# Editing a minibinder against a DUF424 family protein

The starting design is a helical minibinder of 92 residues that lays its first and third helices across the target, a DUF424 family protein from Desulfurococcaceae. Nothing here comes from a binding experiment: every structure and every effect is a prediction.

Target sequence: MGSRVRVYVKRYEVQGEVVVAACDEDVLGLRLVDQEANVVLDIDPRFYKGDLVDIEKAVEVLSNATIGNIAGENIVRIAIDRGLVHPEAVLRVKGVPVAMFTRI

Starting binder: DLEKLKELAKAFIEIMKDFIYEFSQNIESGSSKDSKKKFLKKYIKKLDEYEEELEEFKESSELDEEEEEDYFIFYQALFQFRNIVRYIYYKV

Predicted structure:
Amino acid sequence: MGSRVRVYVKRYEVQGEVVVAACDEDVLGLRLVDQEANVVLDIDPRFYKGDLVDIEKAVEVLSNATIGNIAGENIVRIAIDRGLVHPEAVLRVKGVPVAMFTRI
Amino acid sequence: DLEKLKELAKAFIEIMKDFIYEFSQNIESGSSKDSKKKFLKKYIKKLDEYEEELEEFKESSELDEEEEEDYFIFYQALFQFRNIVRYIYYKV
């Protein structure tokens, strides 16, 4: 990883809750299928394509979320490191991890 | 209908909070495979029932543009969380 990691981050206020969608730059728009698990992962730009920021800024925005919804190796890894996400609660399709969390 | 959408959003968040708490208890305690499956199946059922209620709300309600966008954003959160729970169940 020699360069800065960039992450799309989009913040929503929905019915009084703060939902933050974030994904690594390189996974935006992917549609991945795991037929054995009957899972379709759709990293839909309508939902995920927000501001493109440094990963540290993305984590800051996610830390204030009521609901966090994240995709990609880099943002998921740092979310695990920061205690937002349990590593066993990560969905992985074709090598792309996805996780969700809520403020406890 | 606007108040109903707010109630559904809060109910979903409570389901997520309960799942995350119980998941940490089951995983960190080293629970058996059978115990994990039972716990996950309980939440799969809860999420399936919740999804039905949410879809019935959408079908029975007239939502303006802003409410439709809120519903879309919220439904994306539900869809992803449901996928995660089902995937964990598949892997146990």

On the binder's first helix, Leu5 and Lys6 rest against target Gln15, while Phe12, Ile13 and Met16 gather around target Ile67. Further along, Ile20 and Phe23 reach the loops carrying target Ile104 and His86.

The third helix runs over the target's strands. Binder Ile73 sits on target Tyr12, Val14 and Val19, and binder Gln80, Phe81 and Ile84 all touch target Met100. Near the end of this helix, Tyr87 and Tyr90 meet the target around Ala37.

Each round is compared with the reference, meaning the best design so far, beginning with this one.

## Round 1: Leu2

Tyrosine in place of the binder's Leu2 is predicted to leave binding about the same. At the start of the first helix, the leucine only grazes target Gln15, whereas the larger ring settles against it. Extra contact with a polar loop residue at the rim of the interface seems to be worth little, and the reference keeps its leucine.

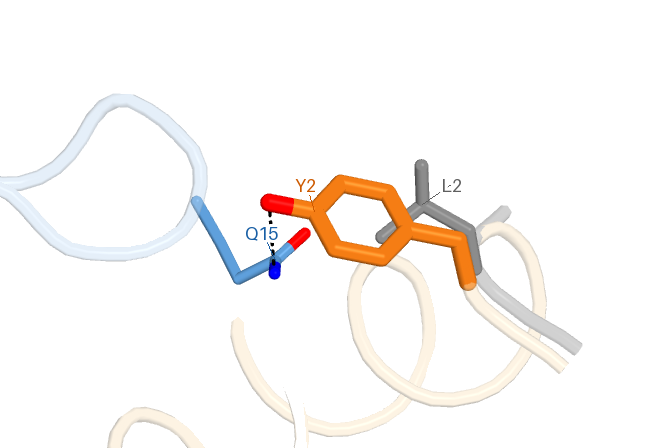
Tyrosine in place of Leu2 beside target Gln15, with the old side chain in gray, the new one in orange and the target in blue. Dashes in these pictures mark polar contacts in a single prediction; the description keeps to bonds found in a majority of the models.

## Round 2: Ile84

Lysine in place of Ile84, on the binder's third helix, is predicted to impair binding. The isoleucine lies on target Leu91, Ala99 and Met100. Lysine reaches these and Val98 too, but it brings a positive charge into nonpolar surroundings, where giving up water is probably costly.

Elsewhere, binder Tyr87 gains a hydrogen bond to target Asp34, while binder Gln80 loses its bond to target Tyr48. Ile84 stays.

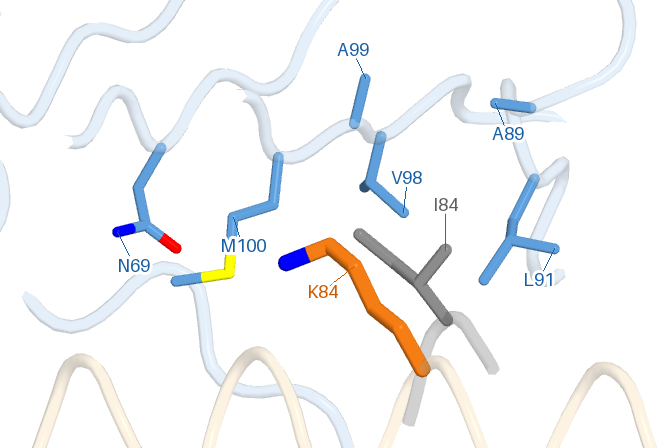
Lysine in place of Ile84, with target Leu91, Val98, Ala99 and Met100.

## Round 3: Lys6 and Ala77

Arginine in place of the binder's Lys6, together with asparagine in place of Ala77, is computed to be strongly favorable. On the first helix, arginine leans on target Gln15 much as lysine did. On the third, the alanine hardly reaches target Asn69 and Met100, but asparagine hydrogen bonds to Asn69 and presses against Met100.

A short amide suits this spot, since it can both fill space and pair with the target's own amide. That makes Asn77 the likelier source of the gain, although neither edit is tested alone. Both enter the reference.

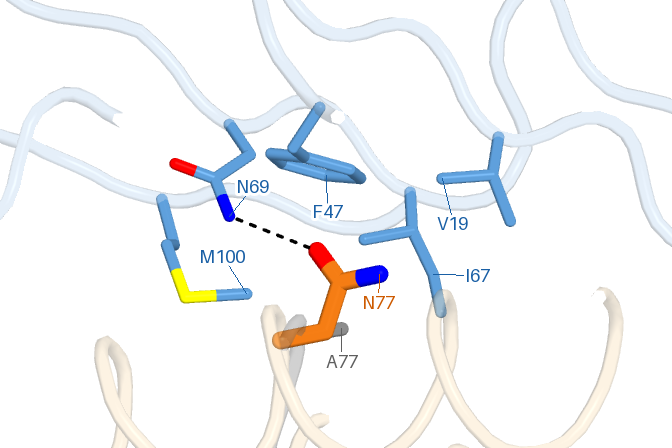
Asparagine in place of Ala77, with target Asn69, Met100 and their neighbors.

## Round 4: Ala9

With threonine in place of the binder's Ala9, predicted binding hardly changes. This first-helix alanine brushes target Gln15, and the larger threonine makes fuller contact. As in round 1, more packing on this flexible, polar side chain brings no clear return. The edit is not carried forward.

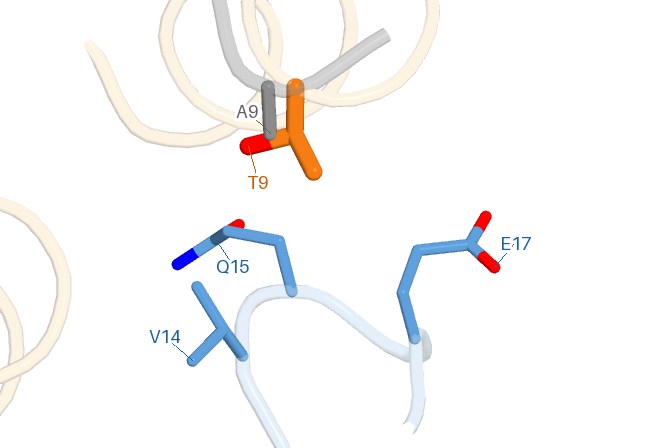
Threonine in place of Ala9, near target Val14, Gln15 and Glu17.

## Round 5: Met16

Leucine in place of the binder's Met16 is computed to be neutral. From the middle of the first helix, methionine stretches across target Ile67, Met100, Phe101 and Thr102. The shorter, branched leucine holds on to Ile67 and Thr102 only.

Its neighbors appear to make up the difference, as binder Phe12 now touches target Met100 and binder Ile20 touches target Phe101. The patch remains covered by nonpolar side chains either way. The reference retains methionine.

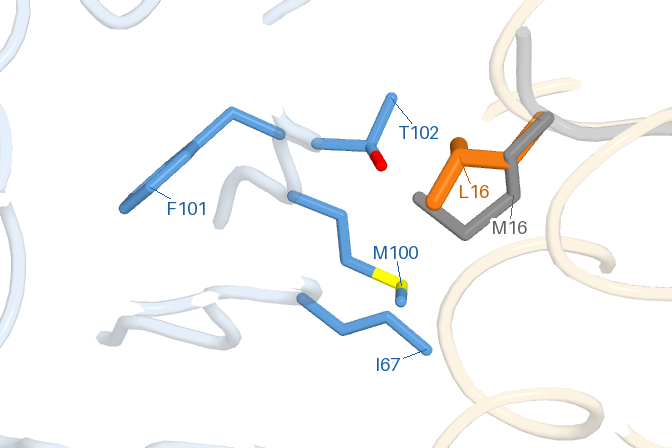
Leucine in place of Met16, with target Ile67, Met100, Phe101 and Thr102.

## Round 6: Asn77 and Ile88

Tyrosine in place of both Asn77 and Ile88 on the binder's third helix is predicted to impair binding severely. Tyr77 gives up the hydrogen bond to target Asn69 and the contact with Met100. It lies instead against target Val19, Phe47 and Asn69, bonding to the backbone of Val20. Tyr88 keeps the isoleucine's contact with target Ala89, bonds to its backbone and also reaches Leu91.

Despite these additions, the first helix loses contacts, including that of binder Phe12 with target Ile67. The bulky rings may be disturbing how the helices sit, but the blame cannot be assigned to either one. Both are dropped.

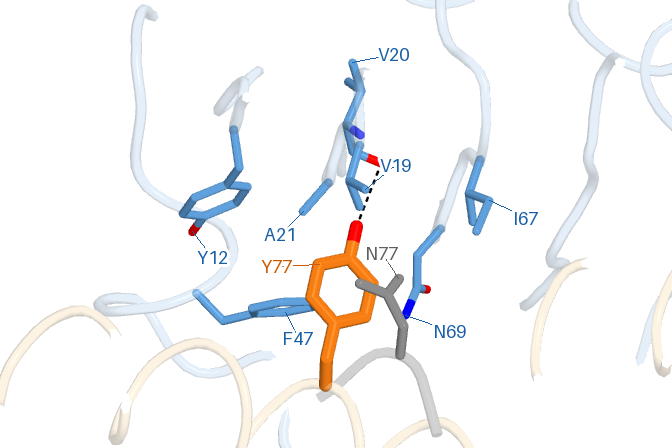
Tyrosine in place of Asn77, with target Val19, Val20, Phe47 and Asn69 among the surrounding residues.

## Round 7: Tyr90

Putting isoleucine in place of the binder's Tyr90 makes little difference to predicted binding. At the end of the third helix, the tyrosine covers target Glu36 and Ala37 and hydrogen bonds to the glutamate. Isoleucine touches only Ala37, and binder Tyr87 also loses its bond to the backbone of target Arg92.

Hydrogen bonds at an edge may add little because water can replace them. The reference is unchanged.

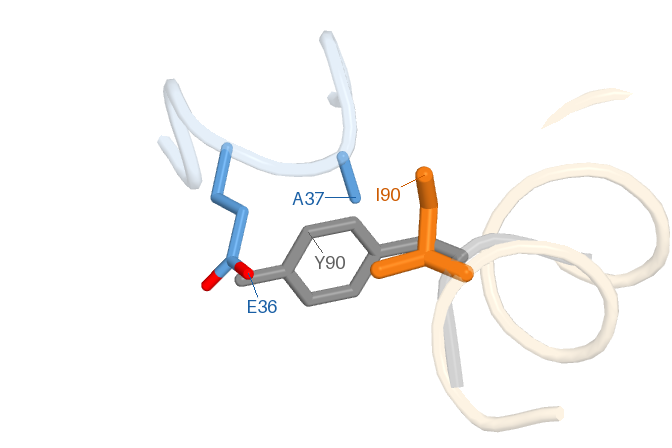
Isoleucine in place of Tyr90, beside target Glu36 and Ala37.

## Round 8: Glu14

Valine in place of the binder's Glu14 is predicted to neither improve nor impair binding. Neither side chain makes lasting contact with the target from this first-helix position, so removing the charge breaks no direct interaction. Binder Phe23 slips off target His86, at no evident cost. Glutamate remains.

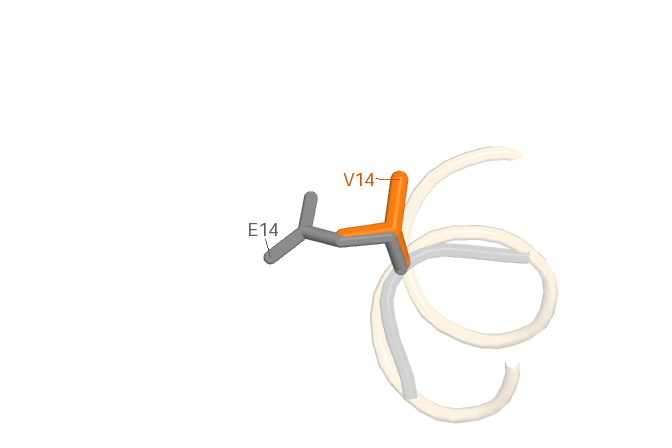
Valine in place of Glu14, with no target residue near enough to be shown.

## Round 9: Ala9 and Ile73

Threonine in place of the binder's Ala9, this time with tyrosine in place of Ile73, is computed to be highly unfavorable. Thr9 now rests on target Glu17 instead of Gln15. On the third helix, Ile73 fits against target Tyr12, Val14 and Val19, while the tyrosine leaves Val14 and extends to Phe47.

Because Thr9 alone was neutral on the same reference, suspicion falls on Tyr73 or on the combination. A long, flat ring with a polar tip probably fits this hydrophobic patch less well than a compact, branched side chain. Neither edit is kept.

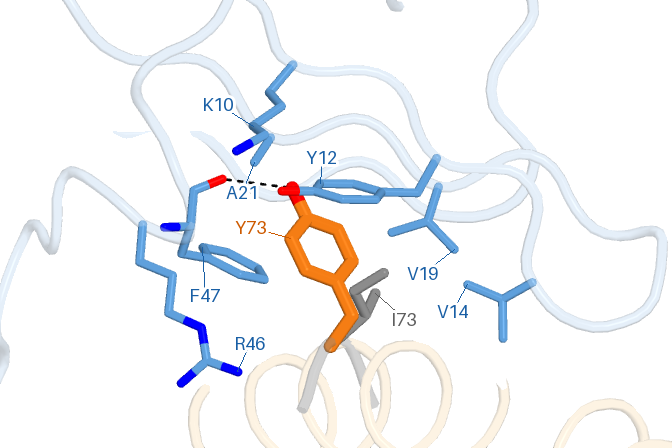
Tyrosine in place of Ile73, with target Tyr12, Val14, Val19, Phe47 and nearby residues.

## Round 10: Gln80

Threonine in place of the binder's Gln80 is predicted to improve binding. From the middle of the third helix, the long glutamine hydrogen bonds to target Tyr48 and touches Val98 and Met100. Threonine stays on Met100 but turns to target Asn69, both packing against it and forming a hydrogen bond.

Target Asn69 is also the partner of binder Asn77, one helical turn away. Threonine has less flexibility to lose on binding than glutamine, and offers a hydroxyl for the amide and a methyl group for its nonpolar surroundings, which may explain the gain. Binder Phe74 also comes into contact with target Ile67. Thr80 joins the reference.

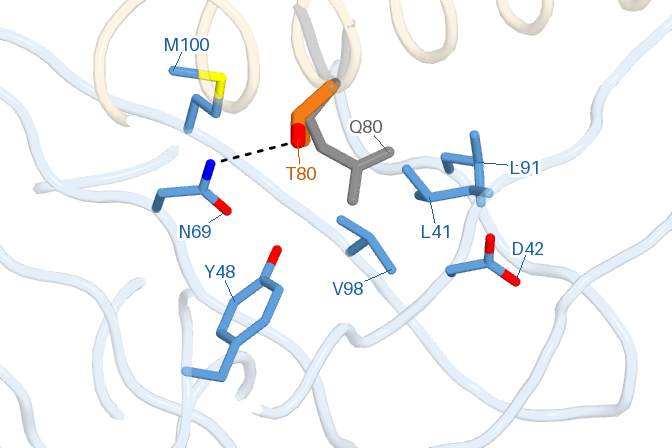
Threonine in place of Gln80, with target Tyr48, Asn69, Val98 and Met100 among the residues shown.

## Round 11: Gln76 and Ile84

Phenylalanine in place of Gln76 and tryptophan in place of Ile84, both on the binder's third helix, are together predicted to impair binding sharply. The glutamine touches target Phe47, and phenylalanine spreads further to Asp44 and Tyr48. Tryptophan keeps target Leu91 but abandons Ala99 and Met100, moving toward Ala89 and bonding to its backbone.

Binder Met16 and Phe23 also lose their respective contacts with target Phe101 and His86. The tryptophan may be too large for the isoleucine's niche, though a ring beside charged target Asp44 could be at fault as well. The pair is set aside.

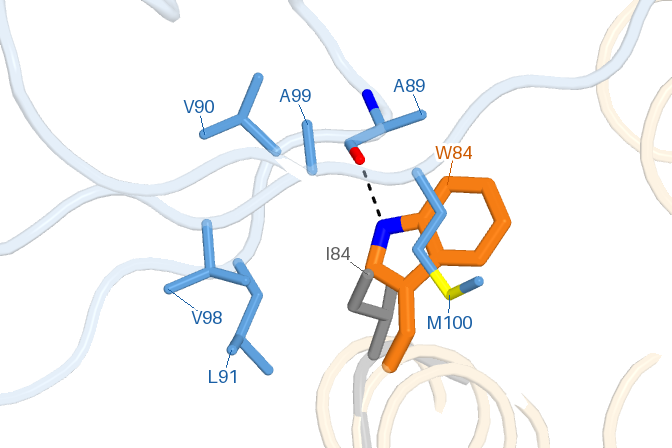
Tryptophan in place of Ile84, with target Ala89, Leu91, Ala99, Met100 and their neighbors.

## Round 12: Phe81 and Ile84

The computed effect of tyrosine in place of the binder's Phe81, with valine in place of Ile84, is close to nil. Either ring at position 81 lies on target Met100. Valine, a carbon short of isoleucine, retains target Leu91 but no longer reaches Ala99 or Met100.

Unless the two edits offset each other, position 84 seems to accept a smaller nonpolar side chain more readily than the lysine of round 2. The reference keeps Phe81 and Ile84.

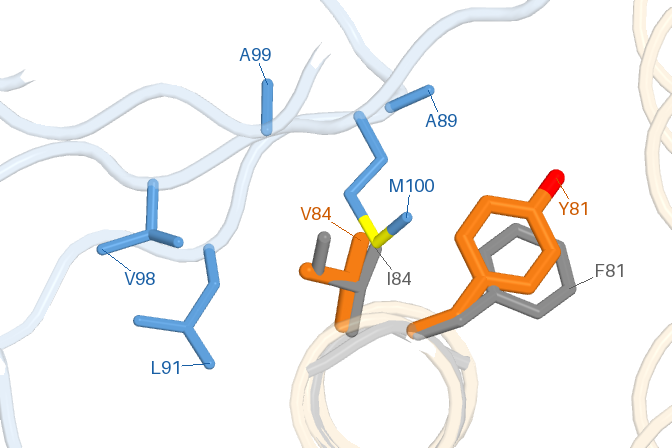
Valine in place of Ile84 and tyrosine in place of Phe81, near target Leu91, Ala99 and Met100.

## Round 13: Ile73

Valine in place of the binder's Ile73 leaves predicted binding essentially level. In the current reference, the isoleucine touches target Phe47 as well as Tyr12, Val14 and Val19. Valine gives up only Phe47.

The tyrosine of round 9 reached Phe47 but lost Val14, so sitting compactly on the target's strands appears to matter more than reach. Isoleucine is retained.

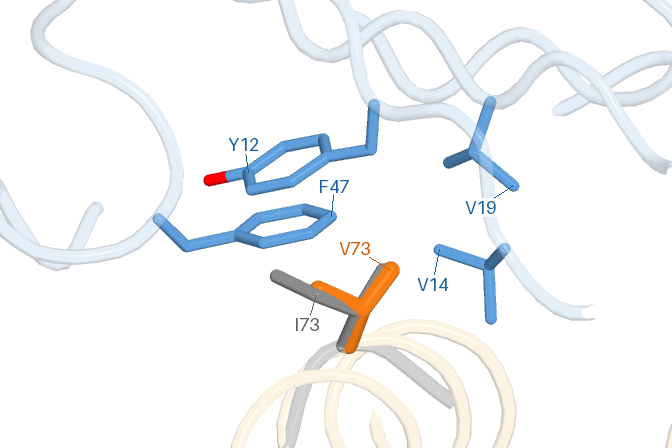
Valine in place of Ile73, with target Tyr12, Val14, Val19 and Phe47.

## Round 14: Leu5

Serine in place of Leu5, early in the binder's first helix, is computed to be favorable. Both side chains touch target Gln15, so the differences lie elsewhere. Binder Glu66 gains a hydrogen bond to Gln15, binder Ile13 meets target Thr66, and binder Asn83 meets target Leu41. Among the losses is the salt bridge between binder Glu69 and target Arg46.

A small polar residue may leave the Gln15 loop more room to settle, although the contacts give no firm explanation. Ser5 becomes part of the reference.

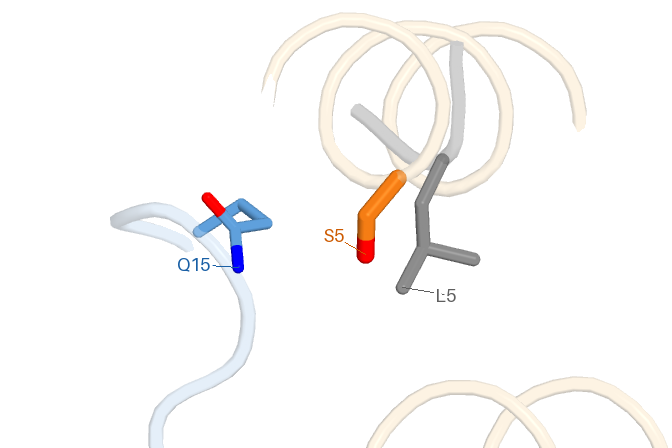
Serine in place of Leu5, next to target Gln15.

## Round 15: Tyr90

Serine in place of the binder's Tyr90 is predicted to have no appreciable effect on binding. Like the isoleucine of round 7, it keeps contact with target Ala37 and loses both the packing and the hydrogen bond with Glu36. Aromatic, aliphatic and small polar residues all fare similarly here, suggesting that this helix tip contributes little. Tyrosine stays.

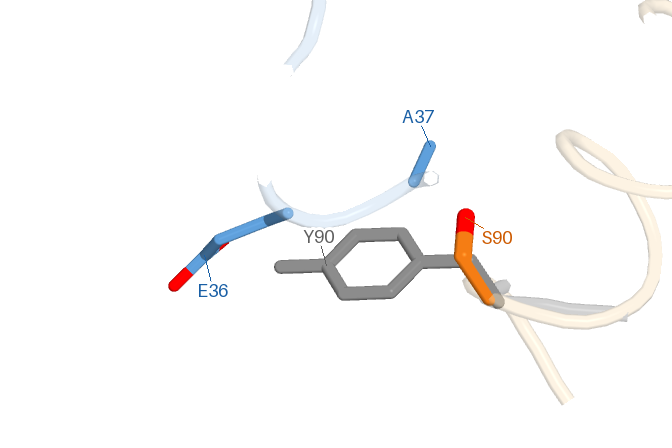
Serine in place of Tyr90, beside target Glu36 and Ala37.

## Round 16: Leu2

Asparagine in place of the binder's Leu2 is computed to be neither favorable nor unfavorable. Both residues merely skim target Gln15. The hydrogen bond from binder Glu66 to Gln15 disappears without an evident penalty, which argues against that bond alone explaining round 14. The edit is not adopted.

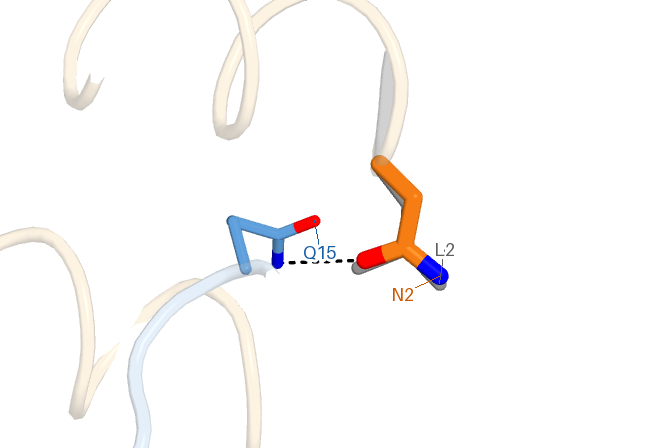
Asparagine in place of Leu2, near target Gln15.

## The final design

The best design overall is the reference from round 14, which carries Ser5, Arg6, Asn77 and Thr80. It is predicted to bind far better than the starting design, and its interface is modelled with confidence.

Final binder: DLEKSRELAKAFIEIMKDFIYEFSQNIESGSSKDSKKKFLKKYIKKLDEYEEELEEFKESSELDEEEEEDYFIFYQNLFTFRNIVRYIYYKV

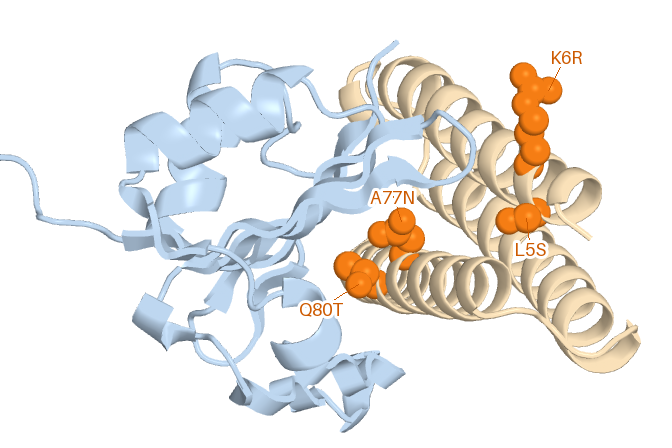
The final complex, with the target in pale blue, the binder in pale orange and the side chains that differ from the start as orange spheres.

## What this target wants

The predictions favor short polar side chains facing target Asn69, within an otherwise largely hydrophobic interface. Binder Thr80 and Asn77 both hydrogen bond to it while touching target Met100. Threonine's benefit is seen in isolation, whereas asparagine's comes paired with Arg6.

On either side, the models favor compact, branched, nonpolar residues: isoleucine or valine at binder position 73, over target Tyr12, Val14 and Val19, and at position 84, against target Leu91. The first helix adds nonpolar cover around target Ile67 and Met100 through Phe12, Ile13 and Met16, with leucine an acceptable alternative at 16.

At the rim, serine is preferred to leucine at binder position 5, while positions 2, 9, 14 and 90 tolerate the single edits tried. The predictions argue against lysine at 84 and against crowding the third helix with new aromatic rings. Tyrosine at 73 is the clearest suspect, and rings at 76, 77, 84 and 88 appear only in pairs computed to be highly unfavorable, even though they form new contacts.